The target is a DUF4926 domain-containing protein from Cyanophyceae.

Target sequence: MSKFQLFDGVKLTENIPLTDGGIAPIGTVGAIVEILKNGEAYLVEFFGDWVKYNDQENFVSATQTEKGAFMETIGVEIVYPHQLILIVPAKEMMKVKA

Starting binder sequence: SNEEILEVVDEYIDELEDLIEFFEEKGNDEIVKMLEKLKKRIERKKKKIEKSDDPDENRAILRDITADIGQVFFNIARKLEASQ

A model of the two together, with the target as the first chain:
């Protein structure tokens, strides 16, 4: 069994380079979106700040309680299990399944 | 393999329907709207998989679907924490 499951919420334990040339710093949060090589690696979608579209179709800052707010995706990267810790088990979203 | 991908997508849709019913019962309209939008987005991408015979394209579409789910689930979890 892999250490992390699909859709688990996770946090970086170290800085990770992003494909676009930036850095996802330690503490950046994300979600498992693919399990690779039977859990030897993971594809993780990393999140930045809460944003929303305003009436002019521009991204603006938001708080997490505002209607329509979502977390911006800053990258999708392959990482290893030691670079992640679990913060939101996917099970909590799926506990209503019969 | 294309049939396997579609089976996985159908399982995701079924799980979303169960979640929508749960949050409808709780009266959480914002989360229901987030899940309904996610379900519609997945259904559109499922149609792309049904029309394509290219396994690399269909795997990429599945990856996009899982990223959509991951984002929405994480957002919901954070919003639920903040509701207190």
């Amino acid at each position: 069994m892999s250490k992390f499951q699909l859709f688990d919420g996770v946090k970086l334990t170290e800085n990770i380079p992003l494909t676009d040339g930036g850095i996802a710093p330690i503490g950046t949060v994300g979600a498992i979106v693919e399990i690779l090589k039977n859990g030897e690696a993971y594809l993780v979608e990393f999140f930045g700040d809460w944003v929303k579209y305003n009436d002019q179709e521009n991204f603006v800052s938001a708080t997490q309680t505002e209607k329509g707010a979502f977390m911006e995706t800053i990258g999708v990267e392959i990482v290893y299990p030691h670079q992640l810790i679990l913060i939101v088990p996917a099970k909590e979203m799926m506990k209503v399944k019969a | 393999s294309n049939e396997e991908i579609l089976e996985v997508v159908d399982e995701y849709i079924d799980e979303l329907e169960d979640l929508i019913e749960f949050f409808e019962e709780k009266g959480n309209d914002e989360i229901v709207k987030m899940l309904e939008k996610l379900k519609k987005r997945i259904e559109r991408k499922k149609k792309k998989i049904e029309k394509s015979d290219d396994p690399d394209e269909n795997r990429a579409i599945l990856r996009d679907i899982t990223a959509d789910i991951g984002q929405v689930f994480f957002n919901i979890a954070r919003k639920l924490e903040a509701s207190q």

All structures and binding outcomes here come from computation, not from measurement.

Problem. With the starting binder as the reference, what do F22L in helix 1 and Q71F in helix 3 do together?

Solution. Predicted affinity is lower, so the reference stays. Binder Leu22 loses the contact Phe22 made with target Val96. Binder Phe71 still lies against target Phe47, but cannot form glutamine's hydrogen bonds to target Thr73 and the Met71 backbone. Either loss could be responsible.

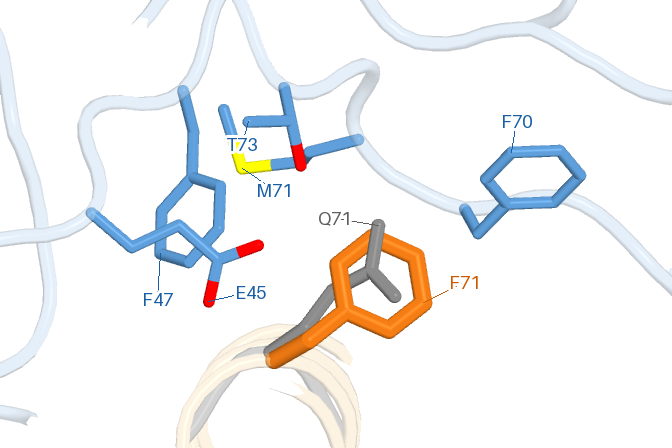
Q71F, with the old side chain in gray, the new one in orange, and target Phe47, Phe70, Met71 and Thr73 in blue. Only one of the repeated predictions is pictured each time, with dashes for its possible hydrogen bonds; the text goes by what most predictions agree on, which may be fewer bonds.

Problem. How does N75S, in helix 3, compare with the reference?

Solution. It is predicted to boost binding and becomes the reference. Like asparagine, serine rests against target Trp50 and Phe70, but it also hydrogen-bonds to the backbone of target Met71. A short polar side chain probably fits this spot more closely.

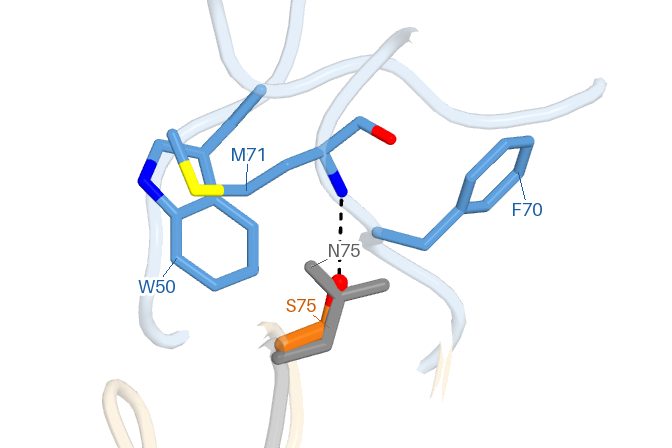
N75S with target Trp50, Phe70 and Met71.

Problem. What follows from F74E and A77V, both in helix 3?

Solution. The pair is computed to be unfavorable and is dropped. Binder Phe74 sits among target Gly9, Val29, Phe47, Met71 and Ile87. Glutamate loses Gly9 and Ile87 and brings a charge into nonpolar surroundings. That likely outweighs the closer packing of binder Val77 against target Val88 and Met93.

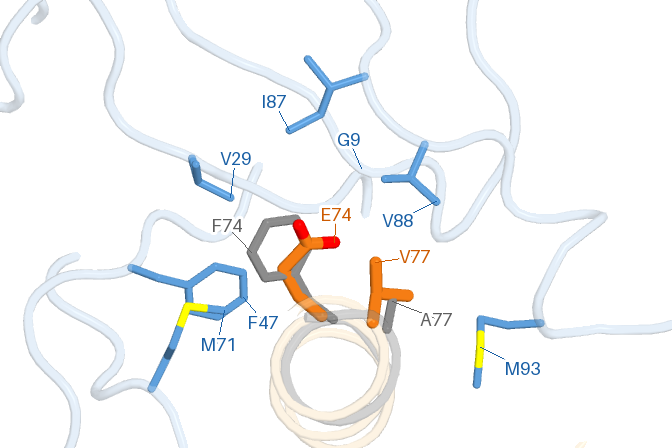
F74E and A77V with target Gly9, Val29, Phe47, Met71, Ile87, Val88 and Met93.

Problem. Does M34L, in helix 2, make a difference?

Solution. Predicted affinity is essentially unchanged, and the reference stands. Methionine only grazes target Ala69. Leucine settles against target Gly68, while binder Glu30 loses its hydrogen bond to that residue's backbone, perhaps an even trade.

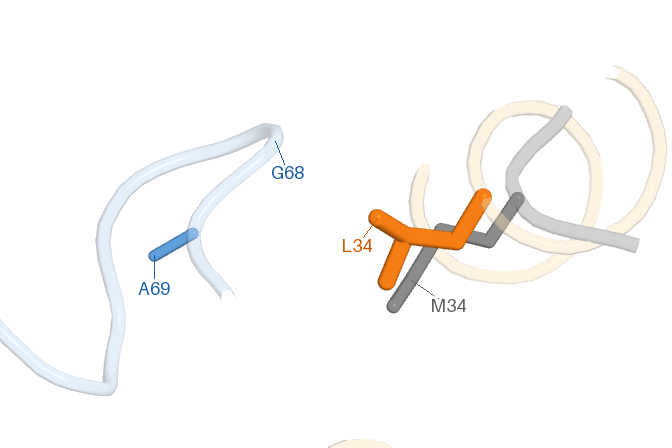
M34L with target Gly68 and Ala69.

Problem. What happens when G70I adds a side chain to helix 3?

Solution. The mutant is far less likely to bind, by the model, and is discarded. Glycine lightly brushes target Phe7, Ala31, Glu45 and Phe47. Isoleucine presses on Phe7, Ala31, Val33 and Phe47, but binder Ile69 loses target Phe7, and binder Gln71 loses its backbone hydrogen bond to target Glu45. The added bulk probably keeps the helix from seating closely.

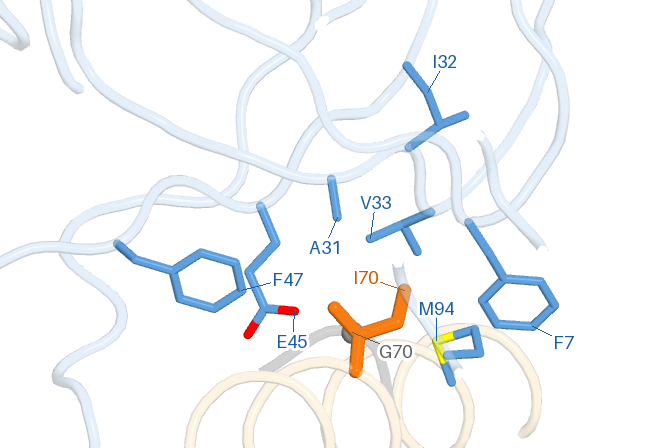
G70I with target Phe7, Ala31, Val33, Glu45 and Phe47.

Problem. How does K79V, late in helix 3, fare?

Solution. It is predicted to be severely damaging, so lysine stays. Binder Lys79 lies along target Trp50 and Ala69 and hydrogen-bonds to the backbone of the target loop at Gln64, Glu66 and Ala69. Valine, short and nonpolar, keeps no stable contact.

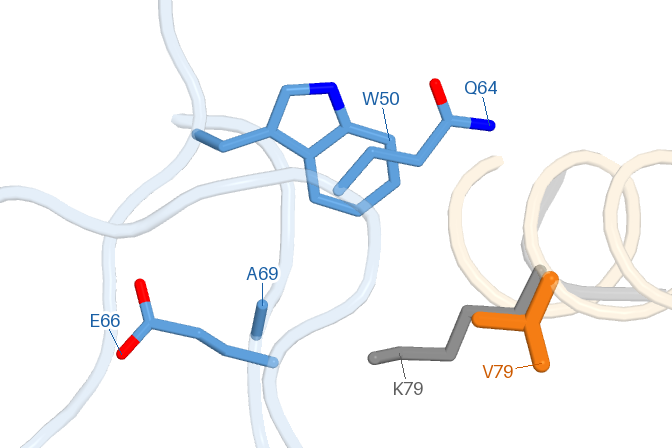
K79V with target Trp50, Gln64, Glu66 and Ala69.

Problem. What is the effect of combining Q71N and S75F in helix 3?

Solution. Predicted affinity is much lower, and neither is kept. The model cannot place this mutant reliably, so its contacts are unknown. In the reference, both binder positions hydrogen-bond to the backbone of target Met71. Asparagine may fall short, phenylalanine may crowd the site, or both.

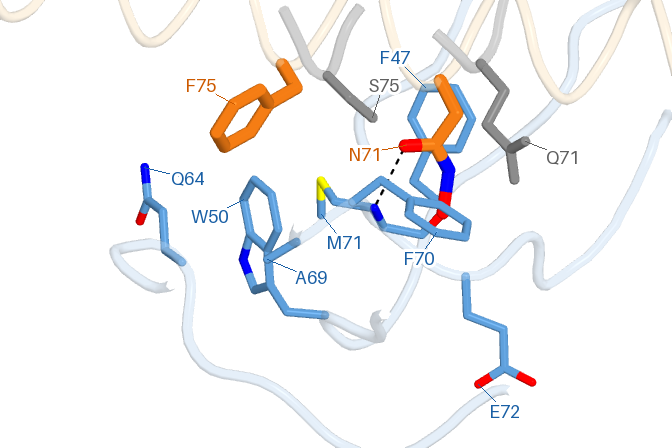
Q71N and S75F with target Phe47, Trp50, Phe70 and Met71.

Problem. How do A77M and R78Y, neighbors in helix 3, perform?

Solution. They are predicted to diminish binding, leaving the reference in place. Binder Met77 packs against target Val88, Glu92 and Met93, where alanine made little contact. Binder Tyr78 retains arginine's contact with target Trp50 and its backbone hydrogen bond to Gln64. Binder Glu30 lets go of target Gly68, but the contacts offer no clear explanation.

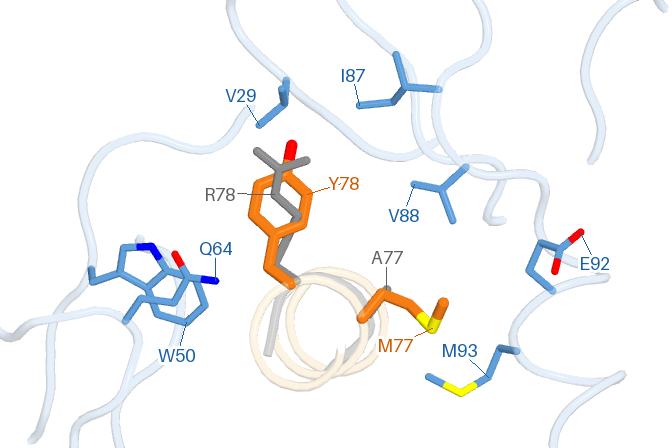
A77M and R78Y with target Trp50, Gln64, Val88, Glu92 and Met93.

Problem. What does K79R do in helix 3?

Solution. It is computed to be unfavorable and is set aside. Arginine still hydrogen-bonds to the backbone of target Glu66 and Ala69, but loses the bond to Gln64 and the packing against Trp50 and Ala69. It costs less than valine did, yet lysine's shape seems to matter as well as its charge.

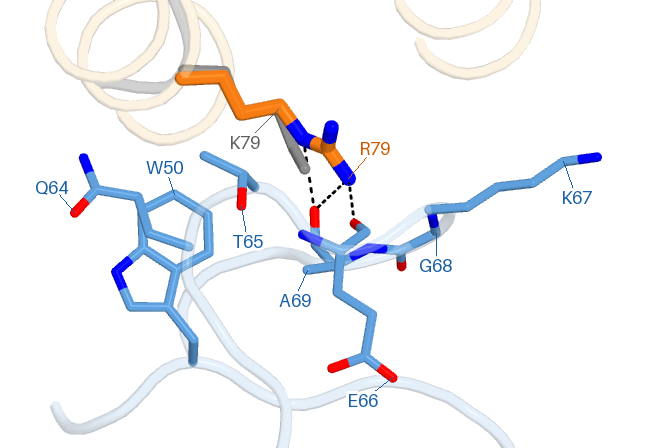
K79R with target Trp50, Gln64, Glu66 and Ala69.

Problem. What is the outcome of F74R in helix 3?

Solution. By the model, the mutant is much less likely to bind, and Phe74 remains. No dependable complex emerges. The nonpolar pocket around target Val29, Phe47, Met71 and Ile87 presumably cannot compensate for burying arginine's charge.

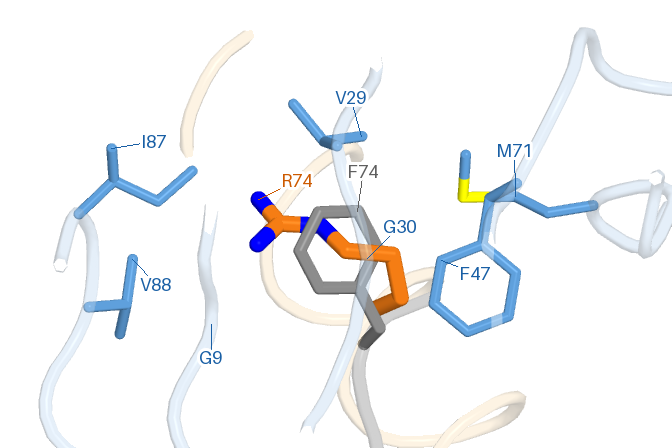
F74R with target Gly9, Val29, Phe47, Met71 and Ile87.

Problem. How does the reference compare with a mutant carrying F22R in helix 1 and F73W in helix 3?

Solution. The pair is predicted to be tolerated, with no gain, and is not adopted. Binder Arg22 gives up target Val96 and only skims Lys95. Binder Trp73 trades phenylalanine's contact with target Met93 for Phe7 and Met94. The changes may offset each other, or both may matter little.

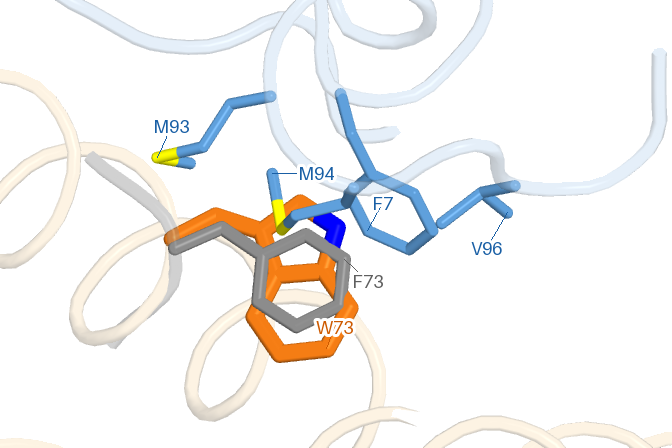
F73W with target Phe7, Met93 and Met94.

Problem. What results from E30N in helix 2 together with K79F in helix 3?

Solution. Binding is predicted to diminish sharply, so the reference holds. Binder Asn30 keeps glutamate's contacts with target Lys67 and Gly68. Binder Phe79 touches only target Thr65 and forms none of lysine's hydrogen bonds, making it the likelier cause, in line with K79V.

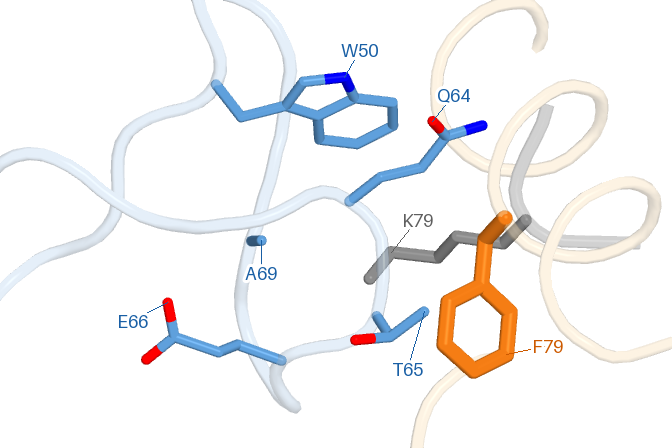
K79F with target Trp50, Gln64, Thr65, Glu66 and Ala69.

Problem. How does F74K, in helix 3, turn out?

Solution. Predicted affinity is far lower, and the substitution is dropped. As with arginine, the model finds no trustworthy binding arrangement. Losing the aromatic ring and placing a charge near target Val29, Phe47 and Met71 is the probable cost.

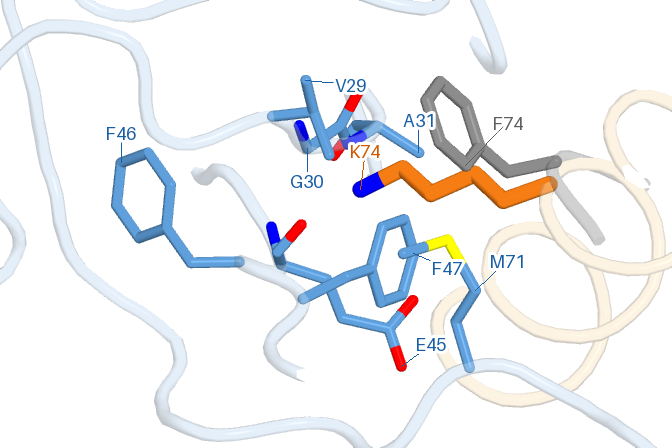
F74K, laid onto the reference pose, with target Val29, Phe47 and Met71.

Problem. What do K37Q in helix 2 and R78M in helix 3 do together?

Solution. They are predicted to be advantageous, and both enter the reference. Binder position 37 has no lasting target contact before or after. Binder Met78, like arginine, rests on target Trp50 and keeps the backbone hydrogen bond to Gln64. A flexible, uncharged chain may suit that ring, but the contacts do not explain the gain, and neither substitution is tested alone.

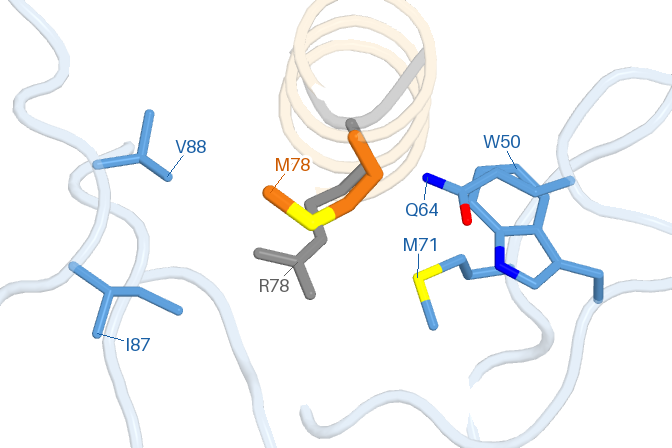
R78M with target Trp50, Gln64, Met71, Ile87 and Val88.

Problem. What is the effect of T66A with A67V in helix 3?

Solution. The mutant is more likely to bind, by the model, and takes over as the reference. Binder Ala66 preserves threonine's packing against target Phe7 and Val33. Binder Val67 sits firmly on target Val33 and Glu45, which alanine hardly reached. Shifting bulk along the helix plausibly improves the fit, though the credit belongs to the pair.

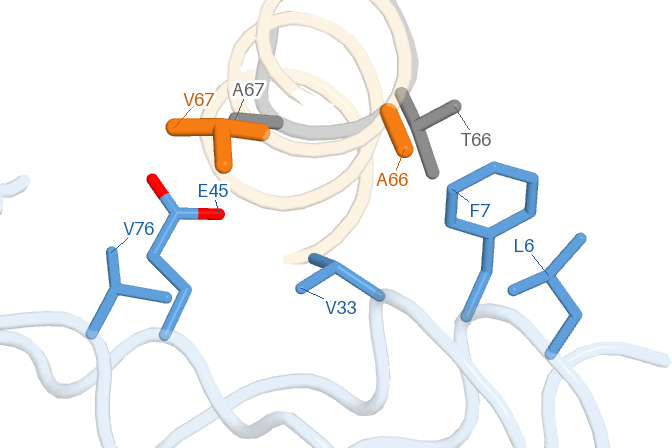
T66A and A67V with target Phe7, Val33 and Glu45.

Problem. How do Y12W in helix 1 and R41L in helix 2 fare?

Solution. The pair is computed to be neutral and is not carried forward. Binder Trp12 covers target Leu6 and Phe7 just as tyrosine does, and binder position 41 stays out of steady contact. The larger ring appears to add little.

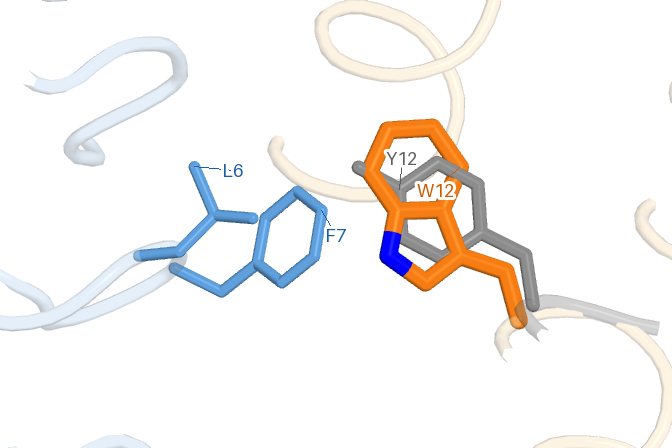
Y12W with target Leu6 and Phe7.

Problem. What comes of L19H in helix 1 and I76Q in helix 3?

Solution. Together they are predicted to be damaging, and the reference is retained. Binder Leu19 and Ile76 both pack against target Met93. Their replacements hydrogen-bond to its backbone instead, and His19 also touches target Met94. These polar bonds apparently do not repay the lost nonpolar packing.

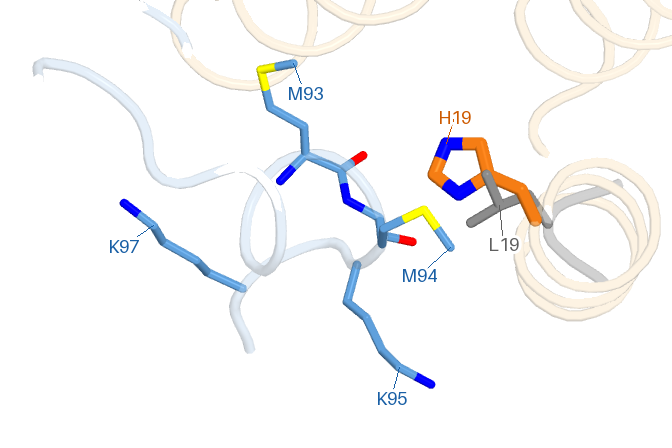
L19H with target Met93, Met94, Lys95 and Lys97.

The best design carries K37Q, T66A, A67V, N75S and R78M. Its predicted affinity is much higher than that of the starting binder, and its interface is modelled with confidence.

Final binder sequence: SNEEILEVVDEYIDELEDLIEFFEEKGNDEIVKMLEQLKKRIERKKKKIEKSDDPDENRAILRDIAVDIGQVFFSIAMKLEASQ

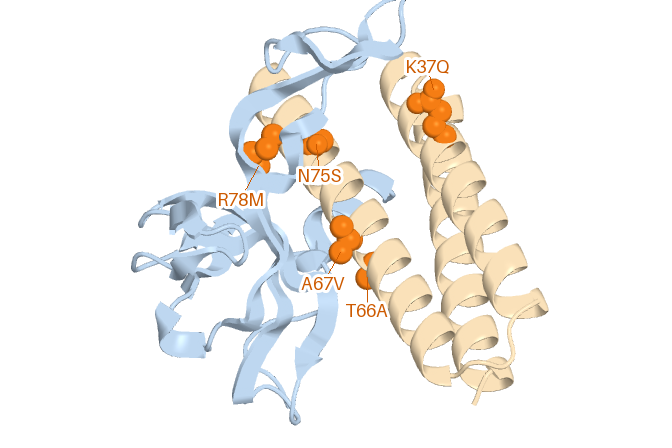
The final complex, with the target in pale blue, the binder in pale orange and side chains that differ from the start as orange spheres.

The predictions favor a binder whose helix 3 lies close against the target's strands. On that helix, they favor Phe74 in the nonpolar pocket, glycine at 70, and Ala66 paired with Val67 over target Val33. Polar side chains do well where they meet the target backbone: binder Gln71 and Ser75 at target Met71, and binder Lys79 at the loop from Gln64 to Ala69. Methionine at binder position 78, alongside K37Q, is favored beside target Trp50, while nonpolar residues at 19 and 76 appear to suit target Met93.

The predictions argue against charge at binder position 74, bulk at 70, and replacing Lys79, even with arginine. Extra contacts alone are a poor guide: larger residues at 77 add packing but appear only in pairs with lower predicted affinity.